User: An arginine sits on a strand of my target, near a patch of leucine and tyrosine side chains. The target is a putative restriction endonuclease domain-containing protein from Pleomorphomonas.

Target sequence: MTRLAETPMSVEEFLRWQETQEERHELVDGRPRLMTGGTRAHRLISRNVLTFLHGALRGKPGQPMDEFAVVTAAGNIRYPDVLVDCGKGQLGDHLATGPTVVIEVASPTSLTTDYLQKPRDYASVPTISTYVILNQDIMRAAVLRRAGSELVLEGEAMGRHGLVDLPEIGVRLSLADVYEGLDLKE

Starting minibinder: NSQKSKYLLLGLQILQEIWNYLERLDDDDDDDDDDDDDADERREAKRMVAEAMADTRRALAAQ

The two are predicted to dock like this:
Amino acid sequence: MTRLAETPMSVEEFLRWQETQEERHELVDGRPRLMTGGTRAHRLISRNVLTFLHGALRGKPGQPMDEFAVVTAAGNIRYPDVLVDCGKGQLGDHLATGPTVVIEVASPTSLTTDYLQKPRDYASVPTISTYVILNQDIMRAAVLRRAGSELVLEGEAMGRHGLVDLPEIGVRLSLADVYEGLDLKE
Amino acid sequence: NSQKSKYLLLGLQILQEIWNYLERLDDDDDDDDDDDDDADERREAKRMVAEAMADTRRALAAQ
Repeated sequence: MTRLAETPMSVEEFLRWQETQEERHELVDGRPRLMTGGTRAHRLISRNVLTFLHGALRGKPGQPMDEFAVVTAAGNIRYPDVLVDCGKGQLGDHLATGPTVVIEVASPTSLTTDYLQKPRDYASVPTISTYVILNQDIMRAAVLRRAGSELVLEGEAMGRHGLVDLPEIGVRLSLADVYEGLDLKE
Repeated sequence: NSQKSKYLLLGLQILQEIWNYLERLDDDDDDDDDDDDDADERREAKRMVAEAMADTRRALAAQ
């Protein structure tokens, strides 16, 4: 434990602090955590998802965004690869106001966090009803859905014909679209 | 119910995959230049995975 860690950083303190930093961080248990850069695969998958959702949600409620902040009940700040915010917001906002769907592109180094820590964080945000974890190296999506106060694994989509239903935003996400251009093995 | 058991088994499969990845990292660290921070993080990750697997097995047994 470092001396500087005696007082956890609040959300407001983190947002001010983050504006002075060259590198992006998340806020986890009161401490900034450096966010690692993504691979080409990570960036392509995130872009494919964002592009699909942008087109699919045109004219509907819900704005798909990348690397936009979600604040949890414990005071963590997460920046999922893609989220859909159905809340009323202002253009100057730094935080999602009504996120409904959260999508993470997993790397080998993030798997423990994606499956064991983030479900609790995202479940603490009452508007989030679906959390999707996408693999980088195979065409696979794990789908966690709200069950009361928890997000629990309730589905898996595999292969180019796999589909992820997102009923709260009226969209069906095809893994063929998610993994377009990556030439992954089936 | 059988649907809950299906998803608990999928969860165990995913946890096993995470465990296997963490085991490969330990095998790749066969020299002594790895410092405490990385090894501590892997030990904590393994502990979290083992705990989650135990929890999932208990939930399966309760079905």

How do they meet?

Advisor: The binder's first helix runs across the target's strand residues R140 and L153 to E156, and its helical residues between P108 and L116. The second helix meets target T112, L116 and Q117. The binder has 63 residues, so every higher number belongs to the target. All structures and outcomes here are computed predictions, with nothing measured in a lab.

User: Binder Q13, on the first helix, only grazes target R140. Does Q13Y give the target a stronger partner?

Advisor: No, a far weaker one is predicted, and the mutant has no reliable placement. An aromatic ring may be too bulky beside R140.

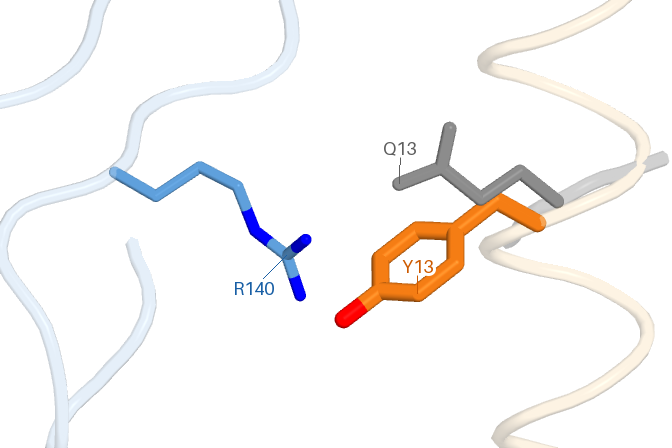
Q13Y near R140, with the old side chain gray, the new one orange and target residues blue. Each close-up shows one of several predicted models, with close polar atoms joined by dashes; the discussion ignores those that don't recur across predictions.

User: Y7 lies against L153, E154 and G155 and hydrogen bonds to the E154 backbone, while I18 touches L111 and Y115. Is Y7Q with I18F likely to reinforce the interaction?

Advisor: No, it is likely to undermine it badly. No convincing complex emerges, and either mutation could be responsible.

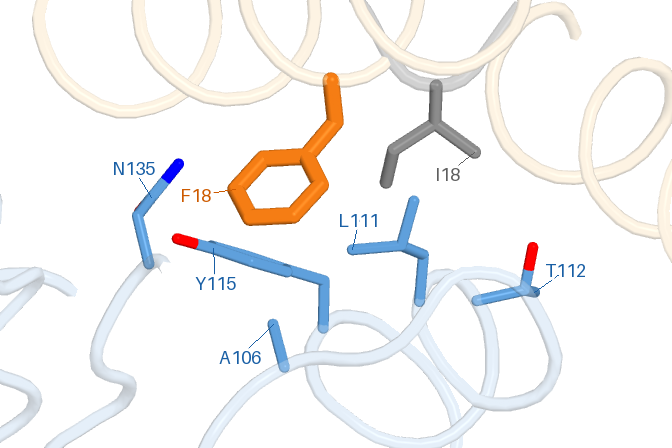
I18F among target L111, T112 and Y115.

User: Where does Y7Q alone land, changing only that contact with the strand?

Advisor: Above the start in predicted binding, so it becomes the current lead. Q7 keeps the backbone hydrogen bond and contact with E154, and L10 now reaches G155. A slimmer side chain may let the helix settle against the strand. This also implicates I18F in the previous loss.

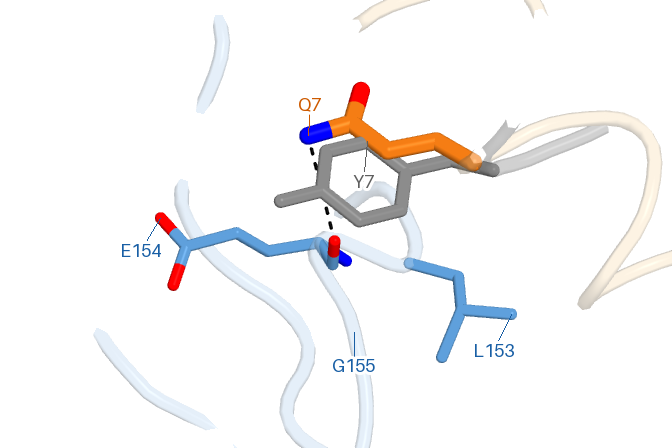
Y7Q beside target L153, E154 and G155.

User: I14 rests on Y115, and E17 forms a salt bridge with R140. Tell me whether I14T with E17Q affects binding.

Advisor: It seems to: predicted binding weakens sharply, leaving no dependable pose. The pair makes a hydrophobic contact more polar and removes a complementary charge, and both could matter.

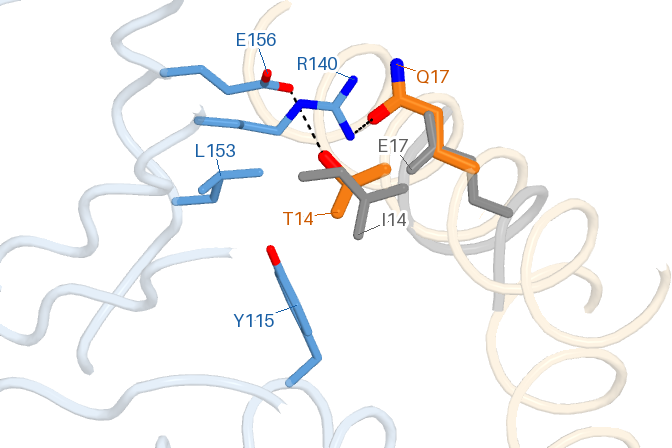
I14T and E17Q with target Y115 and R140.

User: L10 touches L153, G155 and E156, and L15 touches L116. Is complex formation favoured or disfavoured by L10K with L15R?

Advisor: Strongly disfavoured in the prediction, with no settled arrangement. Burying charges against the target's leucines is probably costly.

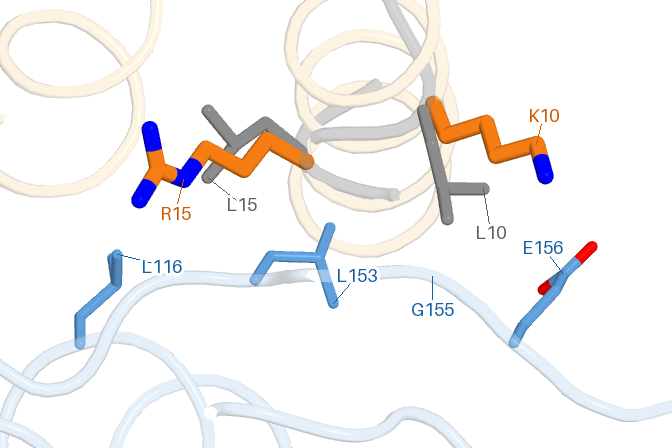
L10K and L15R laid onto the earlier pose, near target L116, L153 and E156.

User: I18 contacts L111 and Y115, and Y21 lies on P108. Classify the effect of I18Y with Y21W on binding.

Advisor: Greatly decreased, as modelled, and the binder's position is uncertain. Together with I18F, this suggests that position 18 lacks room for a ring, though Y21W may contribute.

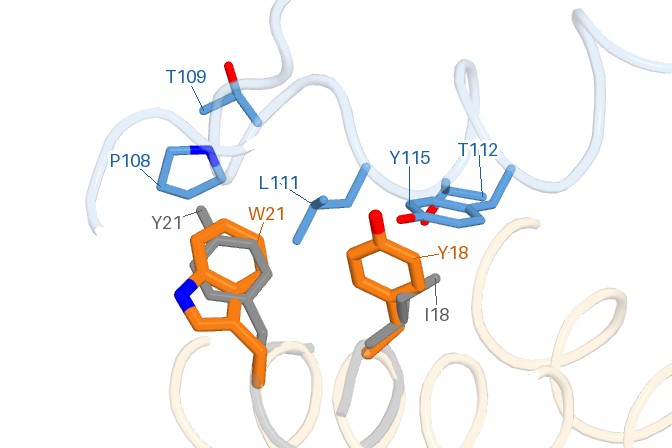
I18Y and Y21W laid onto the earlier pose, near target P108, L111 and Y115.

User: Does Y21W alone, over P108, make a stronger partner than the current lead?

Advisor: No, a weaker one is predicted. W21 touches both P108 and T109, so the contacts don't explain the drop. The loss is milder than the pair's, suggesting that I18Y adds harm.

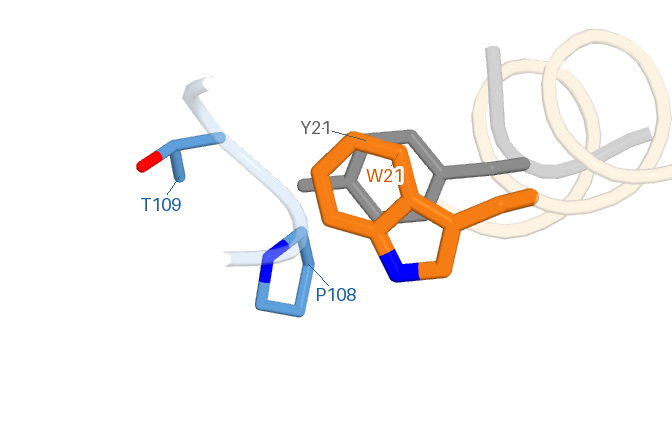
Y21W beside target P108 and T109.

User: Y21 covers P108, and M48, on the second helix, meets Q117. Is Y21H with M48W likely to reinforce the interaction?

Advisor: No, it is likely to be severely undermined, and no trustworthy pose appears. Histidine may cover the proline less well, or tryptophan may crowd the second helix.

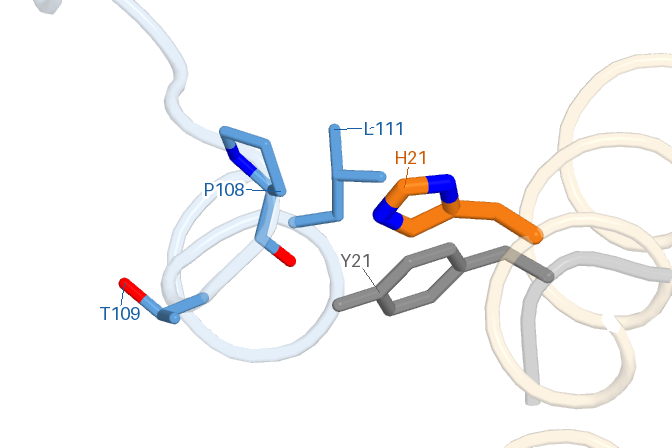
Y21H near target P108, T109 and L111.

User: M48 meets Q117, and A52 just brushes L116. Where does M48I with A52E land?

Advisor: Far below the current lead in predicted binding. Both new residues only skim L116, while L15 loses L116 and A45 loses T112. A branched side chain or a charge near the leucine may shift the binder.

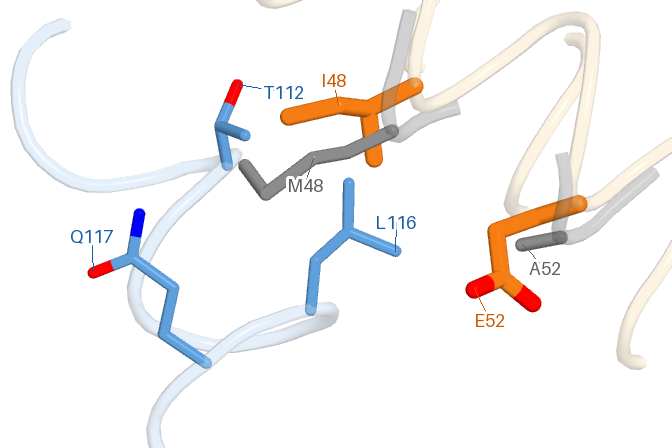
M48I and A52E with target T112, L116 and Q117.

User: Tell me whether I14V, which shortens the residue resting on Y115, affects binding.

Advisor: It seems to: computed binding weakens. V14 still touches Y115, but with one carbon fewer it probably fills the space less snugly.

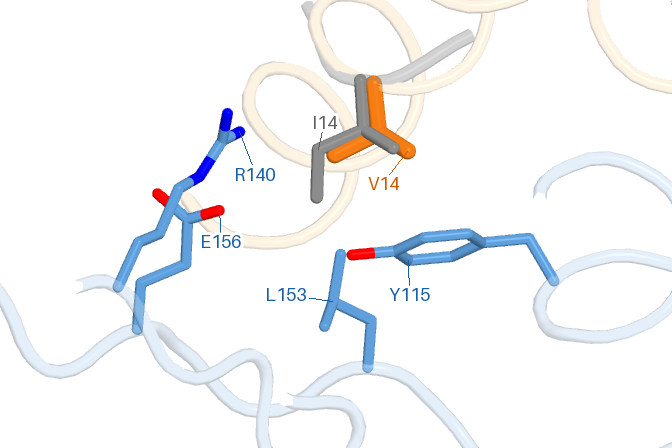
I14V near target Y115, R140 and L153.

User: L25, on the first helix, has no lasting target contact, and A45, on the second, touches T112. Does L25A with A45D favour complex formation?

Advisor: Yes, it is predicted to, and this mutant becomes the current lead, retaining Y7Q. A25 stays out of steady contact, D45 still touches T112, and A52 now rests against L116. The second helix may sit better, but neither mutation can take the credit alone.

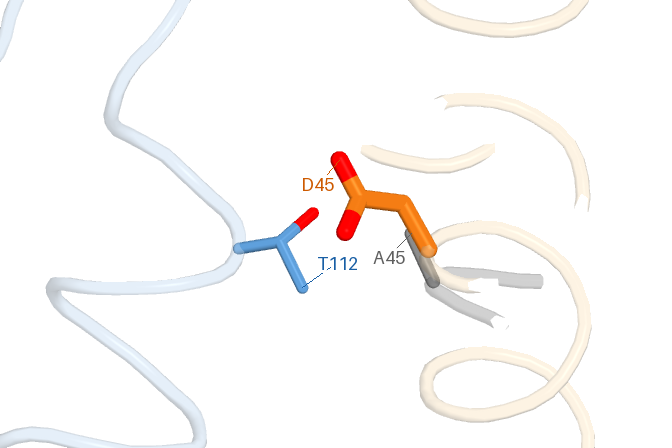
A45D beside target T112.

User: Y21 still lies on P108 in this lead. Classify the effect of Y21W here.

Advisor: Predicted binding is essentially unchanged, so the current lead keeps Y21. W21 again touches P108 and T109. Its earlier penalty apparently depends on the rest of the binder.

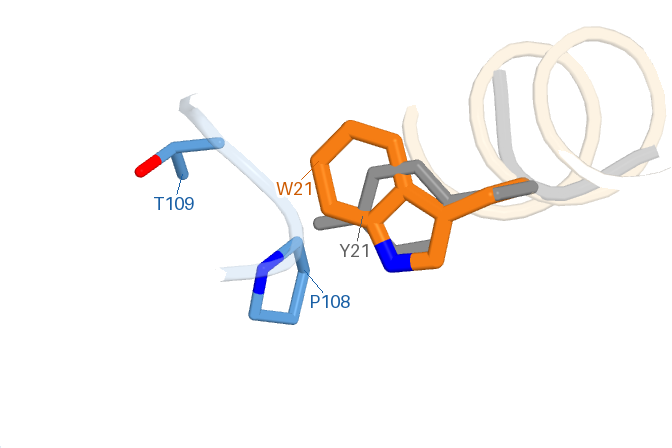
Y21W with target P108 and T109.

User: L10 spans L153, G155 and E156, and I14 meets Y115. Does L10I with I14V give the target a stronger partner?

Advisor: No, a weaker one is expected. I10 keeps L153 and E156 but loses G155, and V14 stays on Y115. Since I14V alone is unfavourable in the earlier lead, the share due to L10I is unclear.

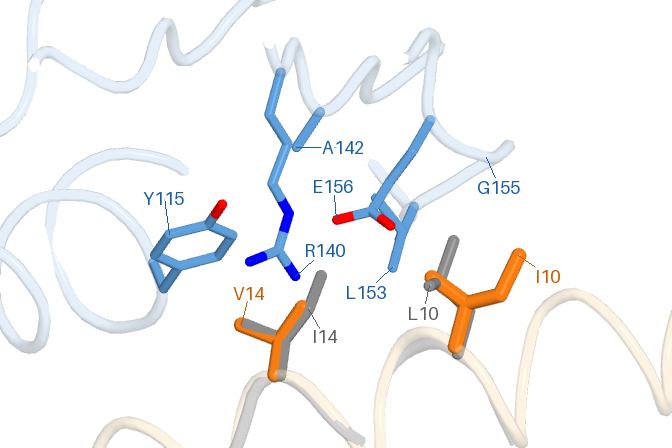
L10I and I14V near target Y115, L153, G155 and E156.

User: Q7 hydrogen bonds to the E154 backbone, and L10 lies along the same strand. Is Q7M with L10G likely to reinforce the interaction?

Advisor: No, it is likely to weaken it greatly, with no credible bound arrangement. Methionine's side chain cannot donate a hydrogen bond, while glycine removes the leucine's packing and may loosen the helix.

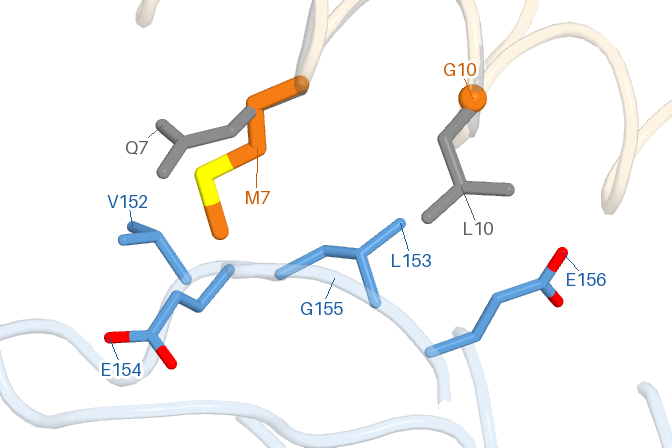
Q7M and L10G laid onto the earlier pose, along target V152 to E156.

User: With Q7 on E154 and E17 paired with R140, where does Q7R with E17Y land?

Advisor: Below the current lead, by prediction. R7 preserves the backbone hydrogen bond and contact with E154, while Y17 leans on L111 instead of pairing with R140. The lost salt bridge is a plausible cause, though it isn't isolated.

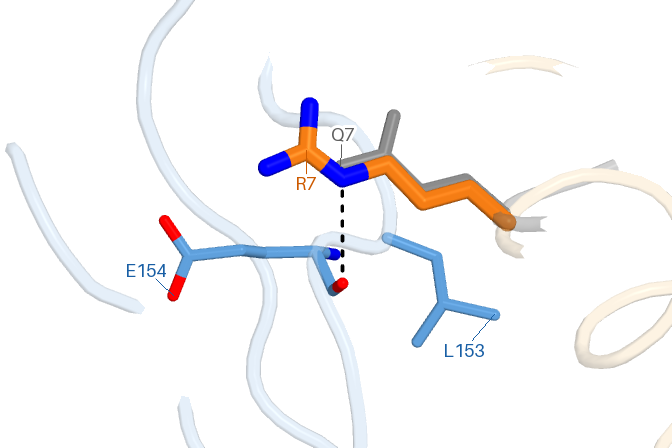
Q7R beside target L153 and E154.

User: Tell me whether Q7M with E17Q, at those same contacts with E154 and R140, affects binding.

Advisor: It seems to: modelled binding weakens. M7 touches E154 and G155 without the backbone hydrogen bond, and Q17 holds R140 through a hydrogen bond rather than a salt bridge. Either change could account for the decline.

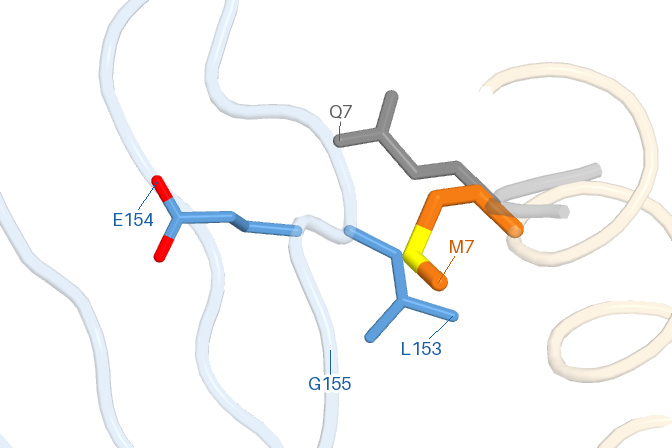
Q7M against target L153, E154 and G155.

User: Q13 grazes R140, and E17 pairs with it. Is complex formation favoured or disfavoured by Q13M with E17Q?

Advisor: Disfavoured, as computed. M13 finds no consistent contact, and Q17 again hydrogen bonds to R140. Every mutant lacking E17 so far fares worse, which suggests that its charge matters, although each carries a second mutation.

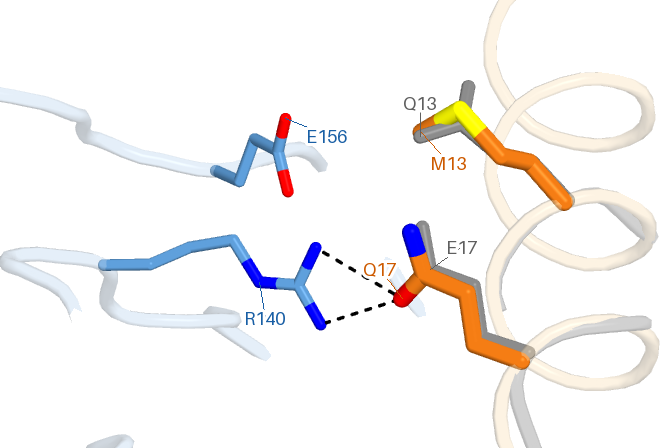
Q13M and E17Q near target R140 and E156.

User: G11, on the first helix, scarcely reaches L153, and Y21 lies on P108. Classify the effect of G11F with Y21W.

Advisor: Predicted binding is increased, making this the current lead. F11 packs against L153, and W21 covers P108 and T109. Y21W alone is neutral in the same background, so the gain probably comes from phenylalanine covering the target's leucine, perhaps with help from W21.

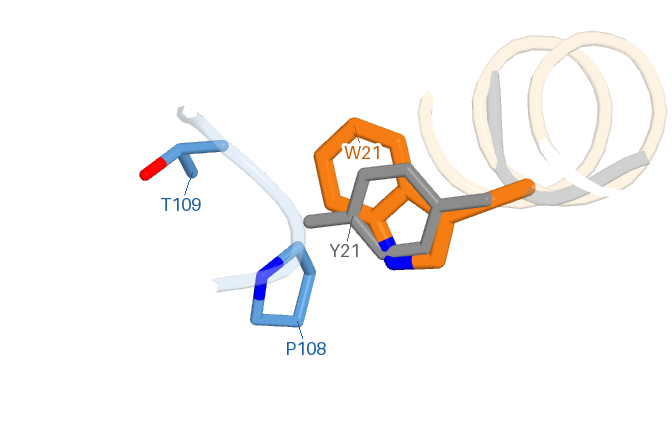
Y21W over target P108 and T109.

User: Which design is best overall?

Advisor: The one carrying Y7Q, G11F, Y21W, L25A and A45D. It is predicted to bind far better than the start, with a confidently modelled interface.

Final sequence: NSQKSKQLLLFLQILQEIWNWLERADDDDDDDDDDDDDADERREDKRMVAEAMADTRRALAAQ

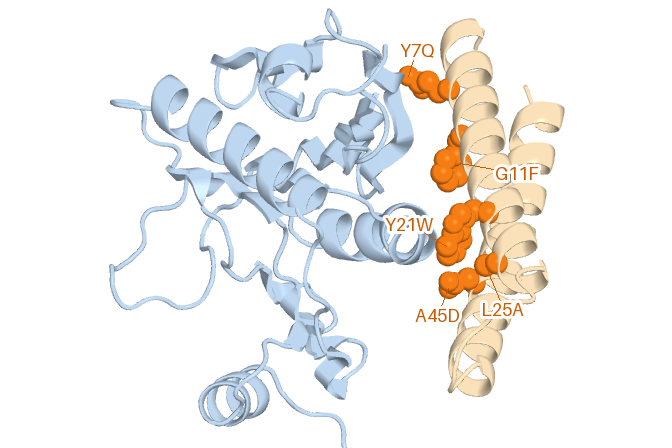
The final complex, with the target pale blue, the binder pale orange and side chains that differ from the start as orange spheres.

User: What does this target want from a binder?

Advisor: Along the target's strand, the predictions favour glutamine at binder position 7, hydrogen bonding to the E154 backbone, with leucine at 10 and phenylalanine at 11 covering L153. In the middle, they favour isoleucines at 14 and 18 against Y115, leucine at 15 against L116, and glutamate at 17 opposite R140. An aromatic residue at 21 covers P108. On the second helix, D45 and M48 meet T112, M48 also reaches Q117, and the small nonpolar V49 and A52 rest on L116.

The predictions disfavour tyrosine at 13 and a shorter side chain at 14. Judging from paired mutations, they also argue against rings at 18, losing the charge at 17, glycine at 10, and charged residues at 10, 15 or 52, which face the target's leucines.